# Side chains at the interface of a minibinder and a Klebsiella peptidase

The target is an S24 family peptidase from Klebsiella, possibly a single domain of it.

Target sequence: MSTDRESDKNPSRTNPDVFRVDILDLSVSAGPGIVNQEFVEILRSVEYEPAEARHMFDGRKAENIRIINVRGDSMSGTIEPGDLLFVDISVKSFDGDGIYAFLYDDTAHVKRLQKMKDKLLVISDNKSYAPWEPIEKDEMNRVFVFGKVIGSMPQTYRKHG

Starting binder: EKFGSGNNLSEKEVLEIGDRFIKFYKENPGKMSLDQLLNSFLMLAYFSSDDKEKREKNIKALKKLYKKEFGQ

In silico complex, binder last:
Amino acid sequence: MSTDRESDKNPSRTNPDVFRVDILDLSVSAGPGIVNQEFVEILRSVEYEPAEARHMFDGRKAENIRIINVRGDSMSGTIEPGDLLFVDISVKSFDGDGIYAFLYDDTAHVKRLQKMKDKLLVISDNKSYAPWEPIEKDEMNRVFVFGKVIGSMPQTYRKHG
Amino acid sequence: EKFGSGNNLSEKEVLEIGDRFIKFYKENPGKMSLDQLLNSFLMLAYFSSDDKEKREKNIKALKKLYKKEFGQ
């Protein structure tokens, strides 16, 4: 006699066998004419099997992973335009050589950071980009780390017909 | 000036940073591409808070700012 199932709303949606990570992508709609630029965000989720997630993310928790699609080719050779970037946001400062998402002055960047003695090198893996002047130890407070890029995934579709 | 500790920026702080991105873009033609501006907005919006609800409010605020400065 319990046909009245109130919305015990989605307790199964916090299923511990699910590793869910949010993705944010931004685009500008392009159309004919001068009036068609519009800021559009796409927010969606991807779910991974827990065993796969453990290997893919080295045991990191889902809440510490953000996935973004960044534009530009400054890291080509390593990260190609259109790739999904997996960012560990529990990393709040430089914690060793690697690729970081960070703010410097008035722009955000995805670049390789490398400690060299008492300075921080900022490297574009695409060598057609001009090198940065190294950031001295007393200037490192100008770098705000959003997180460390732990991986990337190509998104390539080829039409064959 | 430090960019918010703990990734917990208020809507006001997010808008101030977004305004700086736009000002730099407009005042430095050829030095910042549209892609770089969009990347800056993406990262600001998405990394502005660990709290999903606050993050969504910040995204909404940045969309409104972009529309005011560039759009319909």

Every structure and effect described here is computed, and none comes from a binding experiment.

## The first helix and the target's Asp106 loop

The first mutant carries F21W. The binder's Phe21 rests against target residues Leu103, Asp106 and Thr107. By the model's reckoning, this mutant is a far weaker binder than the starting design. No reliable bound arrangement emerges, so the reason is a guess: the larger indole may not fit where the phenyl ring does.

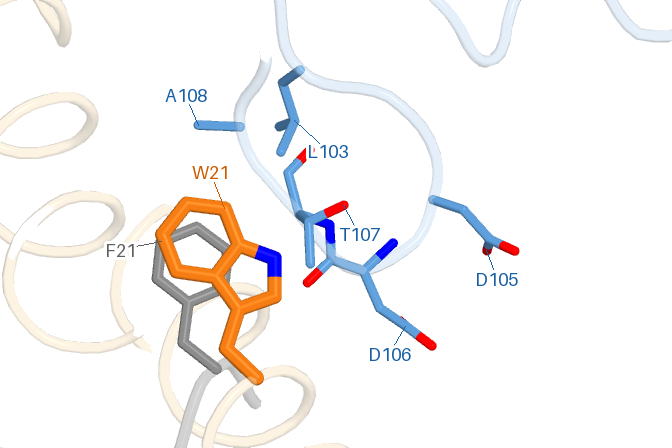
F21W beside target Leu103, Asp106 and Thr107, with the old side chain in gray, the new one in orange and target residues in blue. Here and below, any dashes link polar atoms that lie close in one sampled model; the text counts only contacts that most of the models share.

R20Y replaces a binder arginine that forms a salt bridge with the target's Asp106. The predicted consequence for complex formation is a large loss. The model cannot place this mutant with confidence, but tyrosine has no positive charge to offer the aspartate, which plausibly matters.

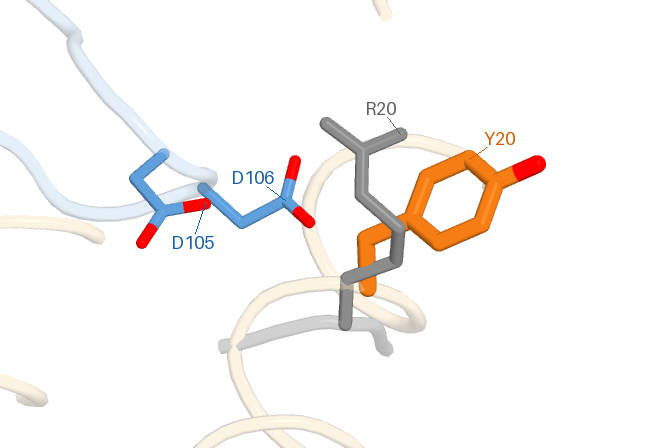
R20Y beside target Asp105 and Asp106.

## The central helix, from the target's Arg71 to Arg66

The binder's Leu38 touches target Val28 and Arg71. With L38Y, binding holds about steady, per the model. The tyrosine keeps Arg71 and trades Val28 for Leu26. The binder shifts, its Phe21 and Phe24 leave target Thr107, and its Phe41 leaves target Phe39. The ring seems to be accommodated at no net benefit, so Leu38 stays.

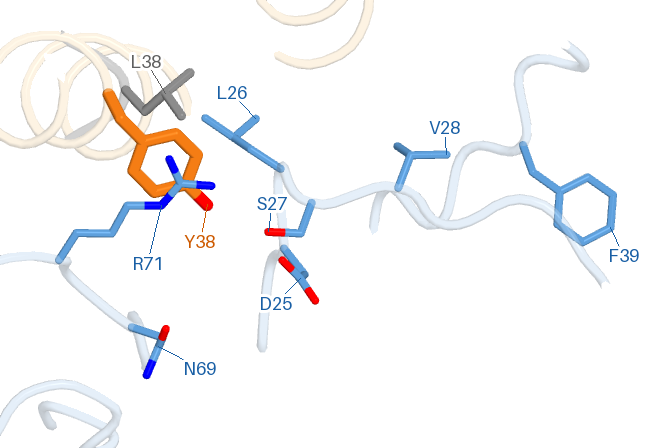
L38Y near target Leu26, Val28 and Arg71.

R20H and D35N together alter the binder's salt bridge to target Asp106 and its aspartate lying against target Arg71. Predicted binding goes down. Asn35 still touches Arg71, but His20 finds no lasting partner, and binder Phe24 loses target Thr107. New contacts from binder Phe3 to target Ser93, and between the backbones of binder Gly6 and target Val145, do not compensate. The lost salt bridge is a likely cost, though either substitution could contribute.

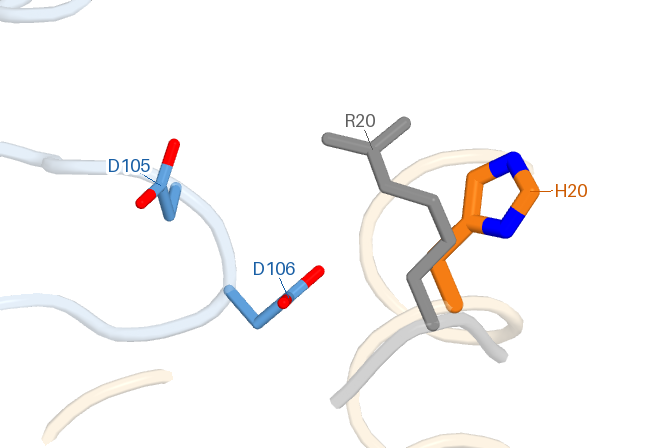
R20H beside target Asp105 and Asp106.

Another mutant pairs R20H with M43I. Besides Arg20's salt bridge, this affects the binder's Met43, which lies against target Ala108, His109, Val110 and Phe146. The pair is predicted to impair binding. His20 now hydrogen-bonds to Asp106, while Ile43 keeps the methionine's partners except Val110. A mostly neutral histidine and a shorter, branched side chain could each weaken the interface. Neither substitution is kept.

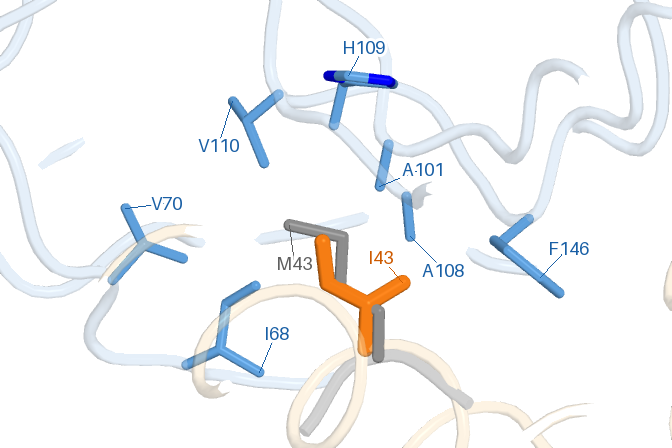
M43I near target Ala108, His109, Val110 and Phe146.

Y46K removes a binder tyrosine that touches target Leu24, Arg66 and Ile68 and hydrogen-bonds to the backbone of Asp22. The model rates this mutant a weaker binder than the best design so far, still the starting one. Lys46 keeps Leu24 and Ile68 and bonds to the Leu24 backbone, but loses Arg66, perhaps through charge repulsion. At target Arg71, binder Asp35 gains a salt bridge, while snug contacts from Asp35 and Leu38 and a hydrogen bond from Asn39 disappear.

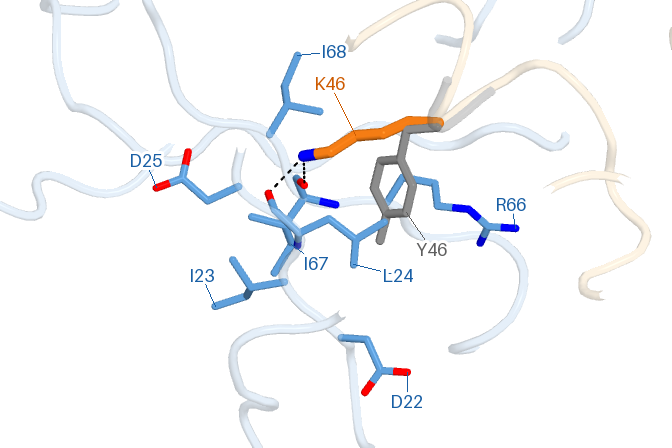
Y46K near target Asp22, Leu24, Arg66 and Ile68.

M43L and Y46E change both the binder's methionine at the target's Ala108–Val110 strand and its tyrosine beside target Arg66. The computed result is a gain, and this becomes the best design so far. Leu43 keeps all of the methionine's partners. Glu46 touches Ile68 and forms a salt bridge with Arg66. Binder Asp35 also pairs with target Arg71, and binder Leu42 exchanges target Asp25 and Ile68 for Val70. Charge matching at Arg66 would fit the lysine result, but this mutant cannot separate the two substitutions.

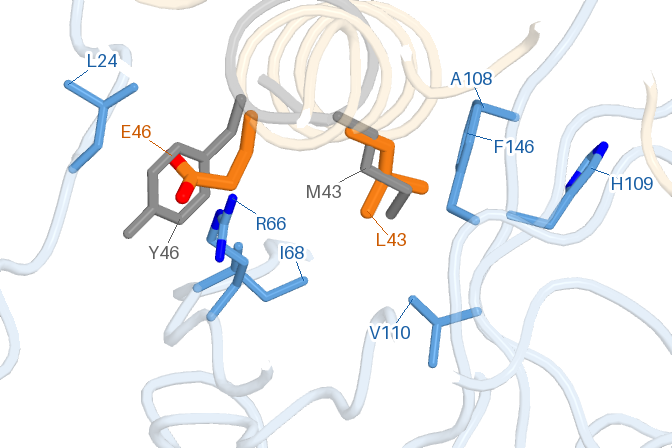
M43L and Y46E near target Arg66, Ile68, Val110 and Phe146.

The binder's Leu44 only grazes target Phe146. With L44I, binding drops sharply, per the model, and no dependable complex is found. So marginal a contact does not explain this. Isoleucine's branching near the backbone may disturb the helix or the binder's own core.

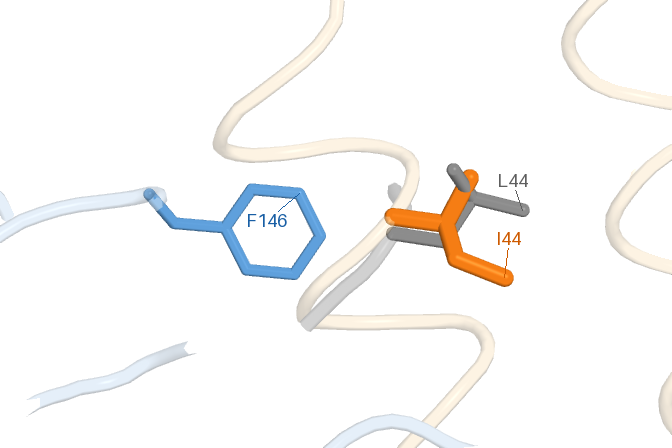
L44I beside target Phe146, with the mutant overlaid on the earlier design's pose.

## The third helix and the amino terminus

I59E puts a carboxylate where the binder's Ile59 meets target Leu24. Predicted binding falls steeply, and the mutant has no convincing docked position. The cost of partly burying a charge against a leucine is a plausible cause.

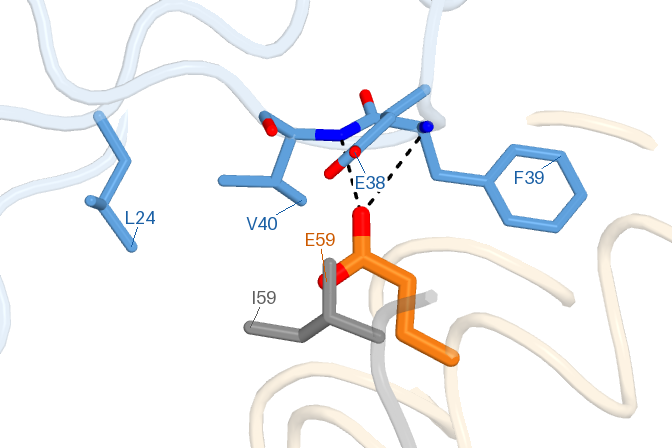
I59E near target Leu24 and Phe39.

E1D shortens the binder's first residue, which has no persistent target contact. The substitution does not appreciably move predicted binding. Asp1 has no stable partner either, as might be expected of a loose chain end, and Glu1 is retained.

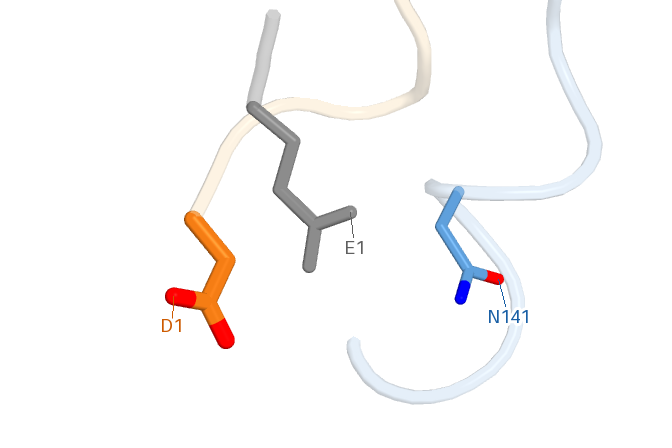
E1D with target Asn141.

E1R and D35F reverse that terminal charge and replace the binder aspartate that lies against target Arg71 and pairs with its charge. By the model's reckoning, this mutant binds far more weakly than the best design so far. Its placement is too uncertain to give contacts. Swapping a charge partner for a bulky ring is the more obvious suspect, but E1R cannot be excluded.

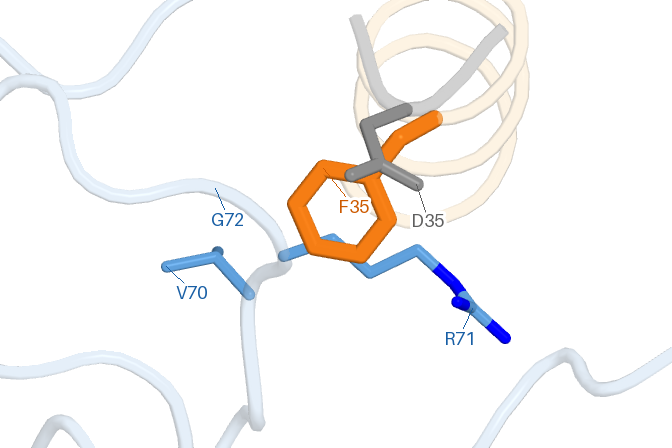
D35F near target Val70, Arg71 and Gly72, with the mutant overlaid on the earlier design's pose.

K63L changes a binder lysine that leans on target Phe39. The modelled consequence is a large loss, with no trustworthy complex. That contact alone does not account for it, since leucine could also lie against a ring. The charge may matter, as Lys63 pairs with target Glu41 in the starting design, though not in the best design so far.

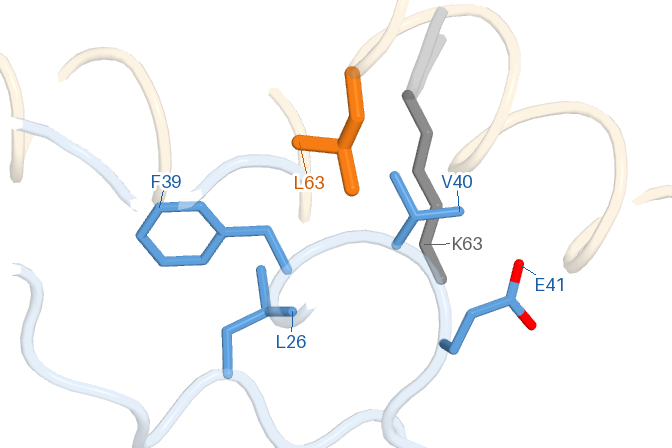
K63L near target Phe39 and Glu41.

## The target's Asp105–Thr107 loop and the central hydrophobic contacts

F24Y and L42R come together. The binder's Phe24 touches target Asp106 and Thr107, and its Leu42 touches target Leu26 and Val70. Binding drops a long way, per the model. Tyr24 keeps the same partners. Arg42 keeps Leu26 and hydrogen-bonds to the target's Asn69 backbone, but sits close to the like charge of Arg71, which loses its hold on binder Asp35. Binder Phe47 gains target Ala101 and binder Lys52 pairs with target Asp22, yet repulsion at Arg71 may outweigh both. Neither substitution is tested alone.

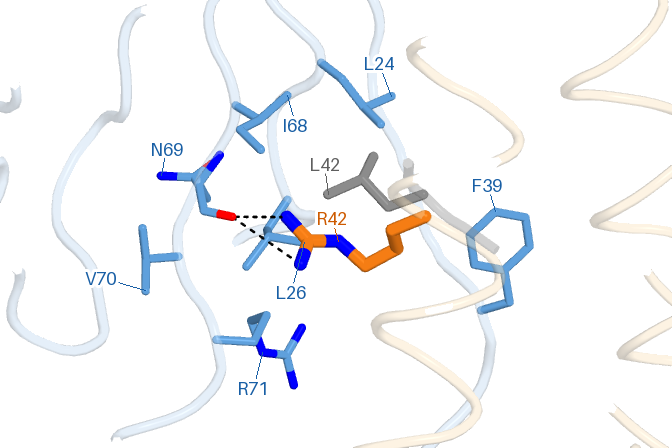
L42R near target Leu26, Asn69, Val70 and Arg71.

F24K alone replaces the binder's ring at target Asp106 and Thr107. Predicted binding goes up, making this the best design so far. Lys24 still lies along Asp106, adds a salt bridge and a backbone hydrogen bond with Asp105, and hydrogen-bonds to Thr107. Binder Tyr66 also reaches target Gln37. This acidic, polar loop appears better served by a flexible cation than by a ring.

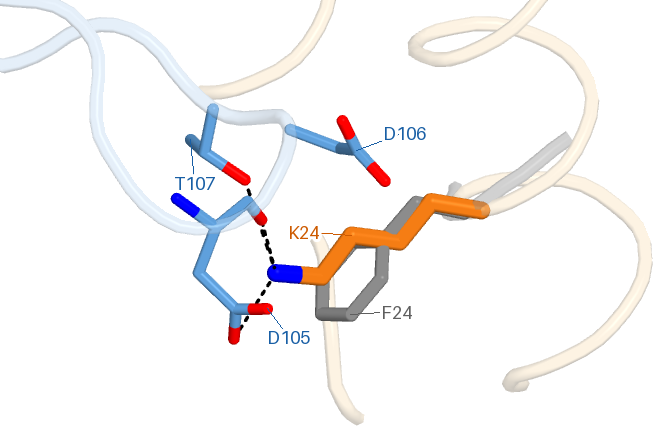
F24K beside target Asp105, Asp106 and Thr107.

L43M restores the binder's methionine where Leu43 touches target Ala108, His109, Val110 and Phe146. It is predicted to improve binding and is carried forward. Met43 holds those partners and adds Ile68, probably through its longer, unbranched reach. At target Thr107, binder Gln36 gains a contact and Phe21 loses one. The result suggests that Y46E drove the earlier gain with M43L, although Lys24 has since changed the background.

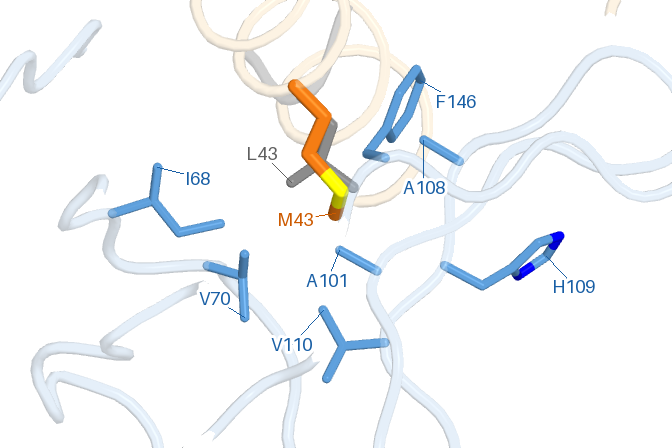
L43M near target Ile68, Ala108, His109, Val110 and Phe146.

L38A trims the binder's Leu38, which now touches target Val28, Phe39 and Arg71. The model makes this mutant a weaker binder than the best design so far. Ala38 reaches only Leu26, and binder Lys24 loses its hydrogen bond to target Thr107. Since tyrosine is tolerated here, the position seems to need bulk more than one exact shape.

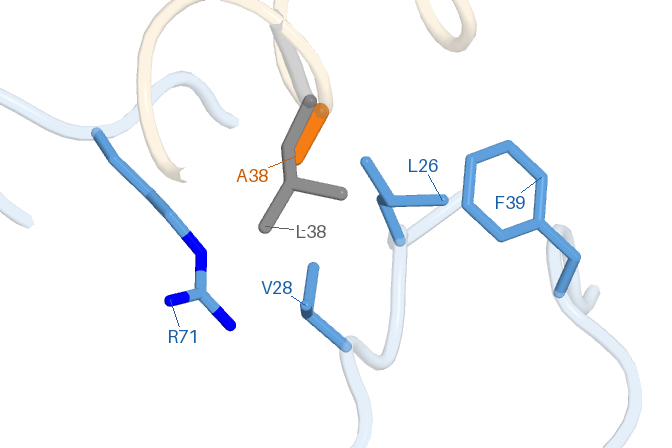
L38A near target Leu26, Val28, Phe39 and Arg71.

## The whole interface

The best design overall differs from the start by F24K and Y46E. It is predicted to bind far better, and its interface is modelled with confidence.

Final binder: EKFGSGNNLSEKEVLEIGDRFIKKYKENPGKMSLDQLLNSFLMLAEFSSDDKEKREKNIKALKKLYKKEFGQ

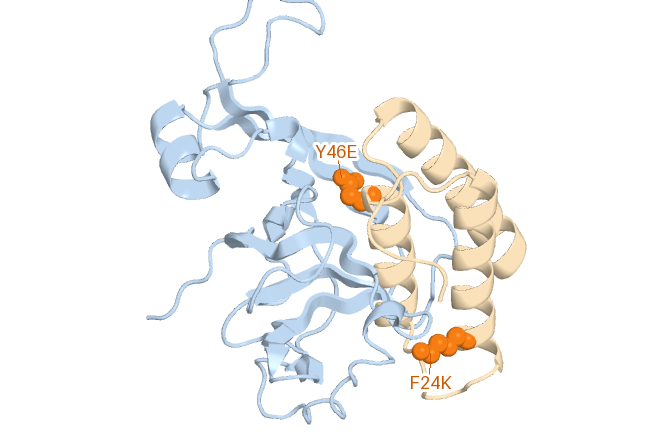
The final complex, with the target in pale blue, the binder in pale orange and the side chains that differ from the start as orange spheres.

The predictions favor a hydrophobic center bordered by matched charges. On the binder's central helix, position 43 does best with methionine, which spans target Ile68, the Ala108–Val110 strand and Phe146. Binder Phe47, never varied, sits alongside on target Val87, Ile89 and Phe146. Position 38 needs a sizeable side chain, with leucine and tyrosine about equal. The binder's Phe21, Leu44 and Ile59 are best kept, and the first two resist even similar replacements.

Around this center, the predictions favor binder Arg20 and Lys24 facing target Asp106 and Asp105, and binder Glu46 facing target Arg66. They also support keeping binder Lys63 by target Phe39 and, less certainly, Asp35 by target Arg71. They argue against a positive charge at binder position 46 and probably at 42, both near target arginines. A carboxylate at 59, a larger ring at 21 and a small side chain at 38 are also disfavored.